User: What chemical problem does this site on the target, a PqqD family protein, pose?

Expert: Its strands expose greasy side chains among acidic residues and backbone groups. A binder must cover the nonpolar surface without stranding polar atoms away from water. All structures and binding outcomes here are computed predictions, not measurements.

User: The target sequence is MTKLSRSSKIVVSKDVVSCDLGGETAMLDMKEGIYYGLNEMGTIIWEYIQEPITLQEIVDKILVEYEVDEETCFRDLVELVEEMSKNGLVKIS

The starting minibinder, our first parent, is MSDKEFIKELEEKIKDLPPEKQLILIVAYFIRRHRRENPGFYVLEDFSEEEQEFFRKKYKKYKEELQ

Structure prediction before any mutation:
């Protein structure tokens, strides 16, 4: 996997559809017929990546709304994005 | 509610929607029915055989219509 940096751009894969469950997200890979879920924070991030956005921009948006440590936020974001990328749910550039 | 009754009610709710919308709503209703502790990112392995078959039939029909 390509190493992620703050300047990496993330966007949802076009083959993935999703549905908001009131703070959680159901996701379906339409190409493979495999389904996934995201918790509350993952759902917020999923909404941000519907259009291309950098990891730093996502961190900045989270810090506006939540009192969290910036480095912890970035680390957790990278872990989530790596998991989504491994499963083909996002594109990284 | 039994798996069969749940599936019957679900099909009535979604039958007039576009195929892609039907599929994602099926997954959404399955998640809601089978609540799990939320670990951040999860796959949904615990659905009953009847629920899985319902999804597979809808997915197969969707794939056939893409040709």
């Amino acid at each position: 996997m390509t190493k992620l940096s703050r300047s990496s751009k993330i966007v949802v894969s076009k083959d993935v559809v999703s549905c908001d469950l009131g703070g959680e997200t159901a996701m379906l890979d339409m190409k493979e017929g495999i389904y996934y879920g995201l918790n509350e924070m993952g759902t917020i991030i999923w909404e941000y990546i519907q259009e291309p956005i950098t990891l730093q921009e996502i961190v900045d948006k989270i810090l506006v709304e939540y009192e969290v440590d910036e480095e912890t936020c970035f680390r957790d974001l990278v872990e989530l994005v790596e998991e989504m990328s491994k499963n083909g749910l996002v594109k990284i550039s | 509610m039994s798996d069969k009754e749940f599936i019957k009610e679900l099909e009535e709710k979604i039958k007039d929607l576009p195929p892609e919308k039907q599929l994602i709503l099926i997954v959404a209703y399955f998640i809601r029915r089978h609540r799990r502790e939320n670990p951040g990112f999860y796959v949904l392995e615990d659905f009953s055989e009847e629920e899985q078959e319902f999804f597979r039939k809808k997915y197969k029909k969707y794939k056939e219509e893409l040709q």

I24V with A28L: keep or toss, binding-wise?

Expert: In the binder's second helix, Ile24 covers a target patch including Val17, Cys19, Ala26 and Leu28, while Ala28 meets target Leu21. Toss; predicted binding worsens. No reliable placement emerges. Valine may underfill the patch, or leucine may crowd its neighbor.

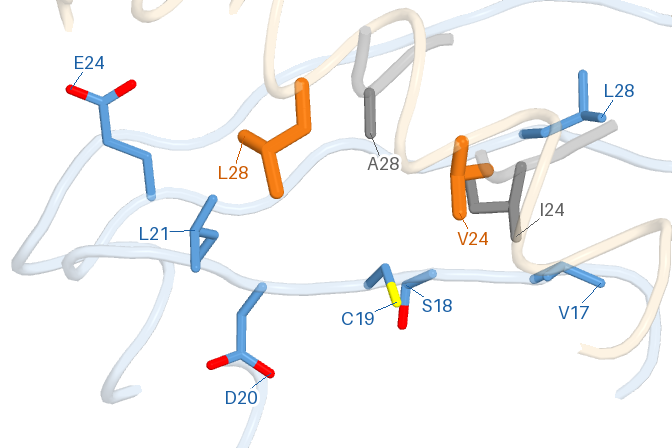
I24V and A28L near target Val17, Cys19 and Leu21, with old side chains gray, new ones orange and target residues blue. The close-ups each come from a single predicted structure, whose polar contacts are dashed; a bond that most other predictions lack is treated as absent in the text.

User: Does L23T with L25F strengthen the binder's hold?

Expert: On that helix, Leu23 rests against target Leu28 and Met30, and Leu25 grazes target Cys19. No, predicted binding gets weaker. The docking is uncertain, but threonine could sacrifice greasy contact, and phenylalanine could be too bulky.

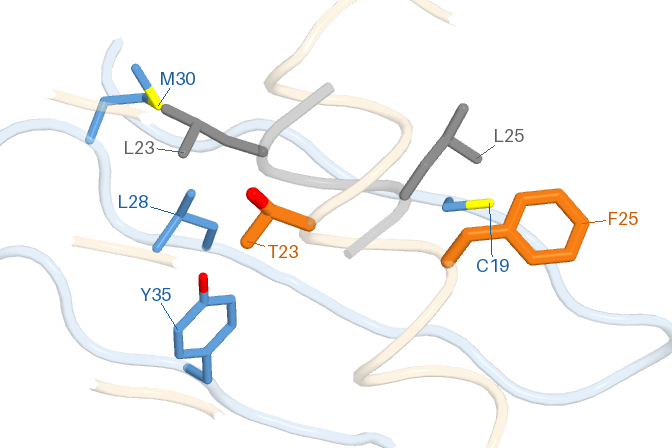
L23T and L25F near target Cys19, Leu28 and Met30.

User: Classify binding after V27M with Y59Q: increased, decreased or unchanged?

Expert: Binder Val27, in the second helix, touches target Tyr35. Tyr59, in the third, hydrogen-bonds to the target backbone at Met30, Lys31 and Gly33. Predicted binding is roughly unchanged, so the parent stays. The binder shifts, its Met27 also reaching target Ala26 and Gly37 and its Gln59 retaining the Gly33 bond. Gains may offset losses.

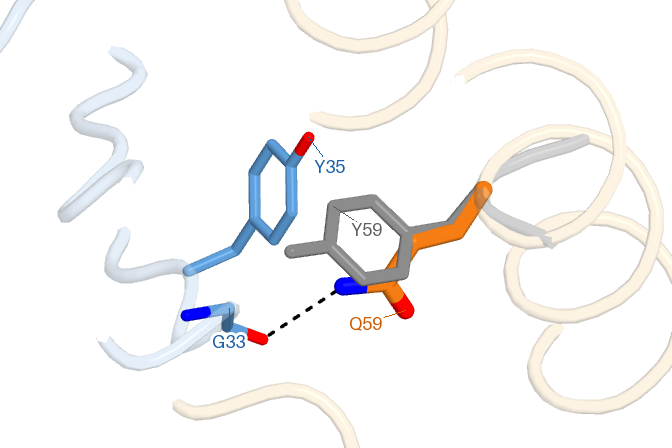
Y59Q near target Gly33 and Tyr35, with the old binder overlaid on the new pose.

User: N38Y with Y59V: keep or toss?

Expert: Asn38, in the binder's loop, hydrogen-bonds to target Glu24, and Tyr59 holds the target backbone. Toss; modeled binding worsens. The variant's position is unresolved, though valine's side chain cannot replace tyrosine's hydrogen bonds, which may contribute.

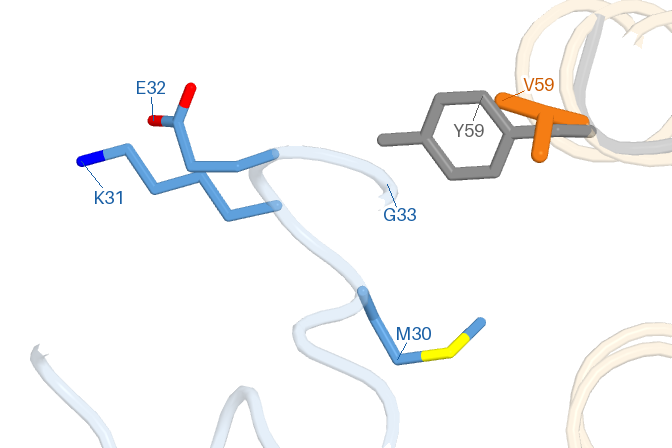
Y59V near target Met30, Lys31 and Gly33, with the variant overlaid on the parent's pose.

User: Does F41L with Y62L tighten the hold?

Expert: The binder's loop residue Phe41 nestles among target Tyr36, Glu83, Asn87 and Leu89; its third-helix Tyr62 leans on target Met30. No, binding is predicted to weaken. Without a dependable structure, the loss of either ring could be responsible.

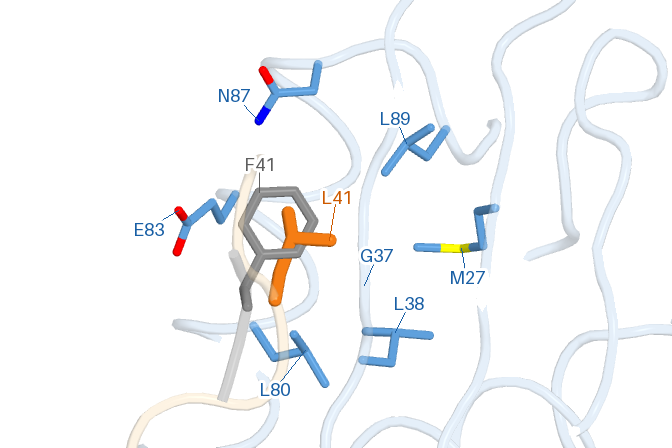
F41L near target Glu83, Asn87 and Leu89.

User: How would you classify L25W with Y62D?

Expert: Binder Leu25 skims target Cys19, and Tyr62 covers target Met30. Predicted binding is decreased, with no clear arrangement. Aspartate probably suits methionine poorly, and tryptophan may lack room.

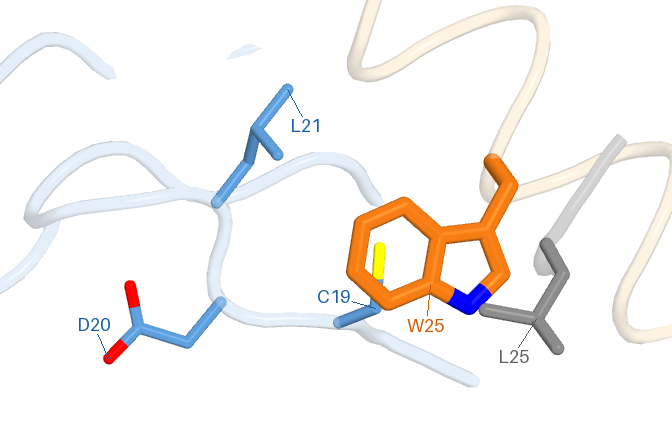
L25W near target Cys19, Asp20 and Leu21.

User: Keep or toss Y59E with K63D?

Expert: Binder Tyr59 bonds to the target's Met30 loop, while Lys63, on the same helix, makes no lasting contact. Toss; computed binding worsens. The geometry is doubtful, but added negative charge might repel target Glu32.

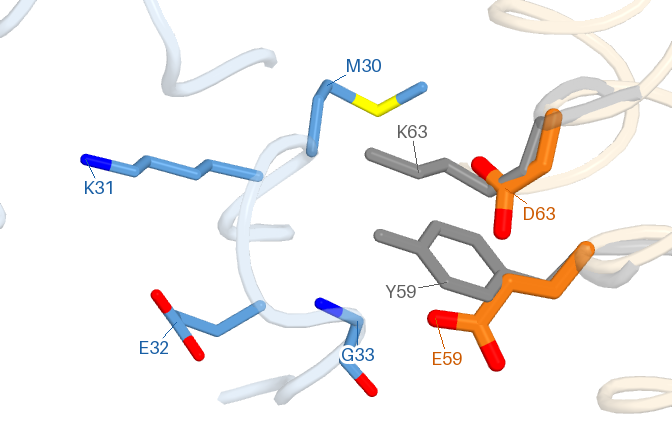
Y59E and K63D with target Met30 through Gly33, the variant overlaid on the parent's pose.

User: Does N38D with Y42F strengthen binding?

Expert: Binder Asn38 bonds to target Glu24, and nearby Tyr42 pairs backbone to backbone with target Gly37. No, the expected hold is weaker. No trustworthy complex emerges. Phenylalanine can make the same backbone bond, so repulsion between aspartate and Glu24 is plausible, though unproven.

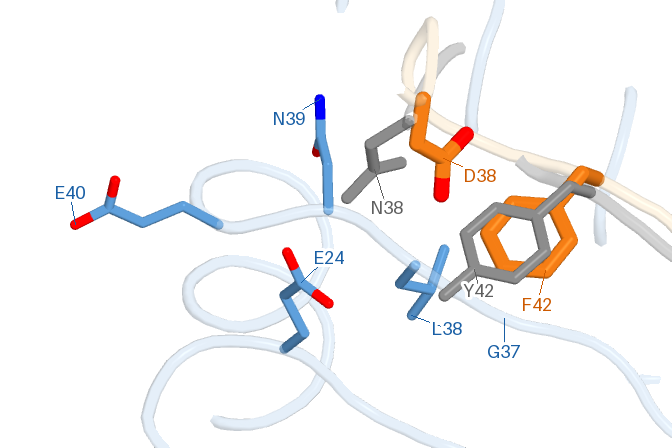
Y42F and N38D near target Glu24, Gly37 and Asn39.

User: Classify the effect of L23Y with G40H.

Expert: Binder Leu23 contacts target Leu28 and Met30; the loop's Gly40 shares a backbone hydrogen bond with target Asn39. Modeled binding is decreased, and the placement is unsettled. Either ring might crowd the interface, or the loop may need glycine's flexibility.

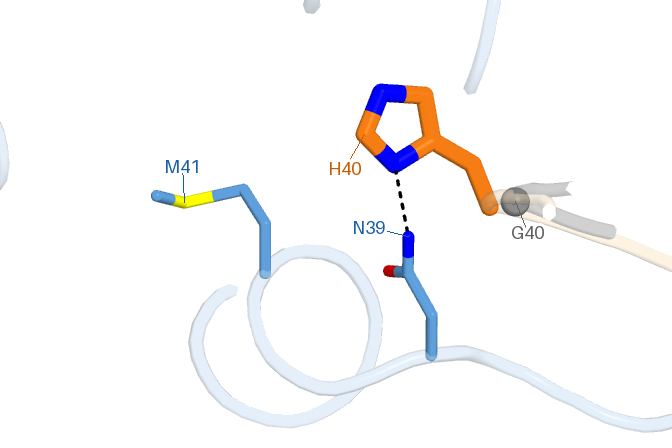
G40H near target Asn39 and Met41.

User: I31V with F41L: keep or toss?

Expert: Ile31, in the binder's second helix, touches target Leu21 and Ala26, and Phe41 occupies the pocket by target Tyr36. Keep; predicted binding improves greatly, making this the parent. Binder Val31 meets target Glu24, Ala26 and Gly37. Leu41 adds target Leu38 and Met84, plus a backbone hydrogen bond to Glu83. Binder Arg32 gains a salt bridge with target Glu24, and Arg36 a backbone bond to target Asn39.

Smaller side chains may allow closer seating. F41L also appears in a losing variant, so its partner replacement evidently matters.

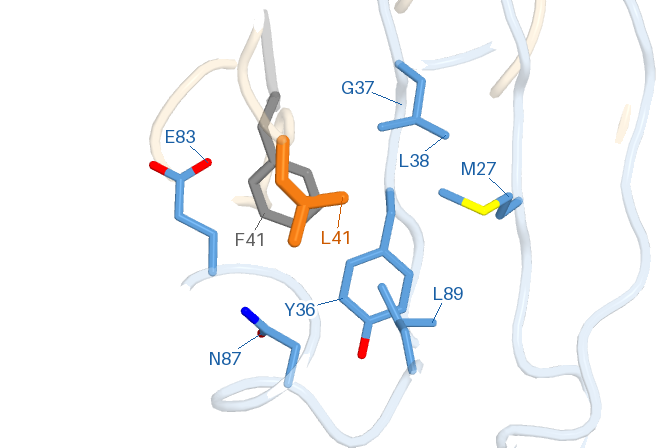
F41L near target Tyr36, Leu38, Glu83 and Leu89.

User: Does L41K with V43S strengthen the hold?

Expert: Binder Leu41 fills that pocket, and Val43 brushes target Tyr36. No, predicted binding gets far weaker. The new contacts are uncertain, but burying lysine's charge among greasy residues is probably costly.

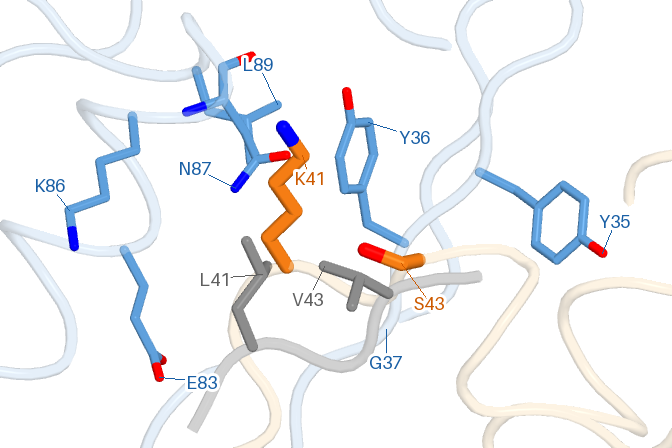
L41K and V43S near target Tyr36, Glu83 and Leu89, with the variant overlaid on the parent's pose.

User: L23M with R36S: increased, decreased or unchanged?

Expert: Binder Leu23 now only grazes target Leu28 and Met30, while the loop's Arg36 bonds to target Asn39. Sharply decreased, by prediction. Met23 and Ser36 make only faint contact, the Arg36 bond vanishes, and binder Arg32 loses its salt bridge. Disruption of this polar network may explain the drop, although binder Gly40 regains its backbone bond.

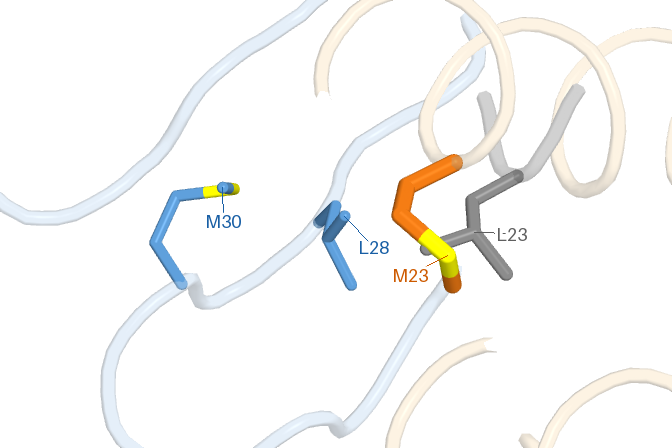
L23M near target Leu28 and Met30.

User: Keep or toss L41I with Y59F?

Expert: Binder Leu41 sits in the pocket, and Tyr59 bonds to the target's Met30 loop. Toss; computed binding is much worse. No convincing fit appears. Isoleucine's earlier branch may suit the pocket poorly, and phenylalanine lacks the hydrogen-bonding hydroxyl.

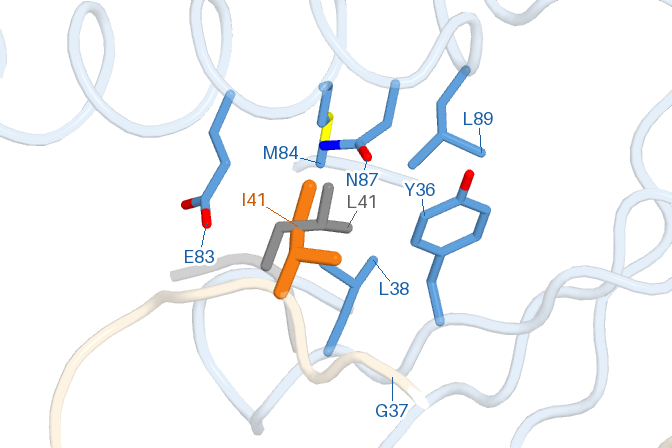
L41I near target Tyr36, Leu38 and Met84.

User: Does I24P with R35Q improve the grip?

Expert: Binder Ile24 covers target Val17, Cys19 and Ala26; the loop's Arg35 just reaches target Glu24. No, modeled binding weakens. Pro24 contacts target Val17 and Leu28, Gln35 makes glancing contacts, and binder Leu41 loses its hydrogen bond. Proline may strain the helix and cover the patch less well.

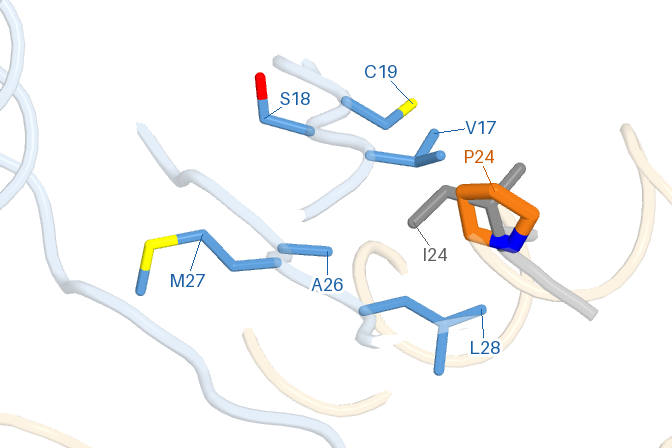
I24P near target Val17, Cys19, Ala26 and Leu28.

User: Classify L23R with F55L.

Expert: Binder Leu23 lightly contacts target Leu28 and Met30, and third-helix Phe55 lies against target Leu28 and Tyr35. Predicted binding is greatly decreased, with no secure docking. Charge beside this greasy surface, reduced coverage, or both could be responsible.

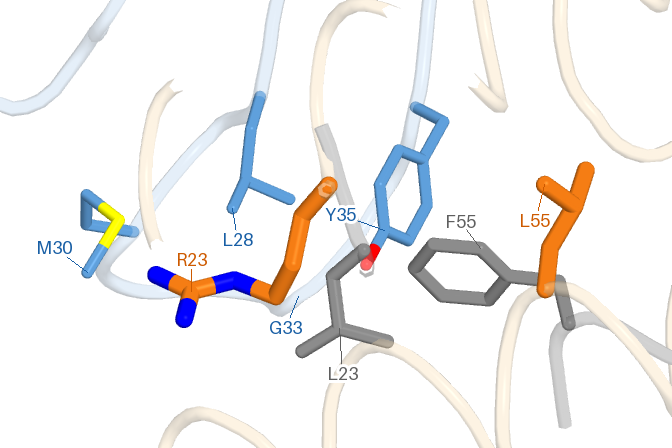
F55L and L23R near target Leu28, Met30 and Tyr35.

User: I24F with L44V: keep or toss?

Expert: Binder Ile24 lies on the target's Val17 patch, and the loop's Leu44 touches target Tyr35. Keep; predicted binding improves, and this becomes the parent. Phe24 retains the patch and adds target Ser18 and Leu28, while Val44 still meets Tyr35. A broad ring plausibly covers the strands better, though neither replacement is tested alone.

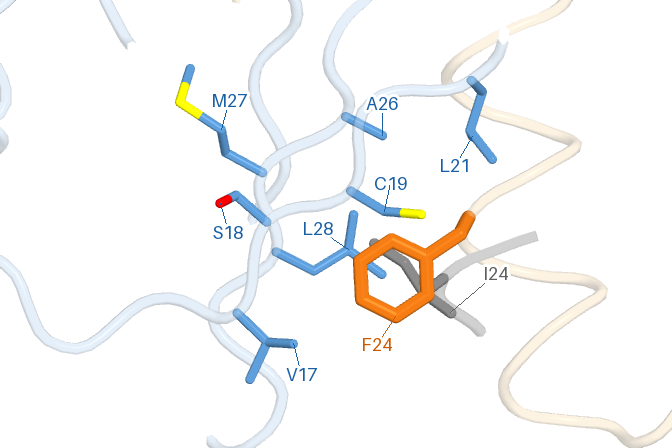
I24F near target Val17, Ser18, Cys19, Ala26 and Leu28.

User: Does K21M with L25V strengthen the hold?

Expert: In the binder's second helix, Lys21 has no persistent target contact, and Leu25 touches target Leu21. Yes, predicted binding strengthens, and both replacements carry forward. Binder Met21 still lacks a steady partner and Val25 only brushes Leu21, so the contacts do not explain the gain.

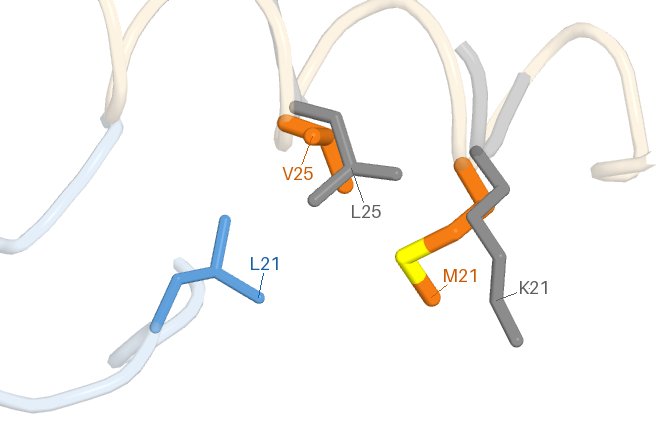
L25V and K21M with target Leu21.

User: Which design is best overall, and what does this target want?

Expert: The design carrying K21M, I24F, L25V, I31V, F41L and L44V is predicted to bind far better than the start, with a confidently modeled interface.

Its sequence is MSDKEFIKELEEKIKDLPPEMQLFVIVAYFVRRHRRENPGLYVVEDFSEEEQEFFRKKYKKYKEELQ

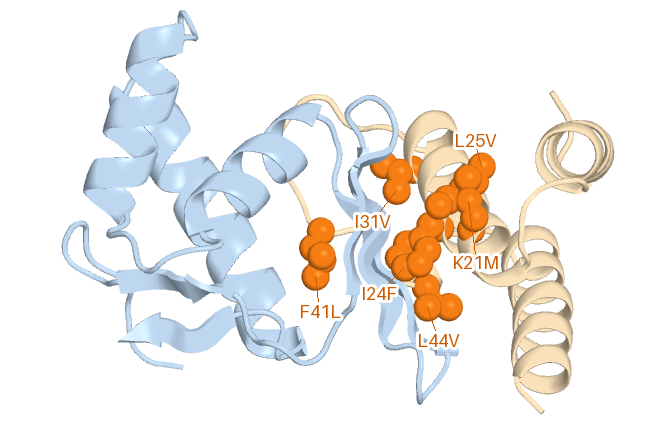
The whole final complex, with the target pale blue, the binder pale orange and side chains differing from the start as orange spheres.

Because replacements come in pairs, individual preferences remain inferences. The predictions favor nonpolar side chains sized to each spot: on the binder, an aromatic at 24 across the target's strands, leucine at 41 in the pocket together with valine at 31, and compact residues at 25 and 44. Binder Leu23, Phe55 and Tyr62 cover the greasy surface formed by target Leu28, Met30 and Tyr35.

They also favor matched polar partners: binder Tyr59 with the backbone of the target's Met30 loop, Tyr42's backbone with target Gly37, Arg36 and Asn38 with target Asn39, and Arg32 and Arg35 with target Glu24 and Glu40. They disfavor charge at binder positions 23, 41 and 62, acids at 38 and 59, large rings at 25, and proline at 24.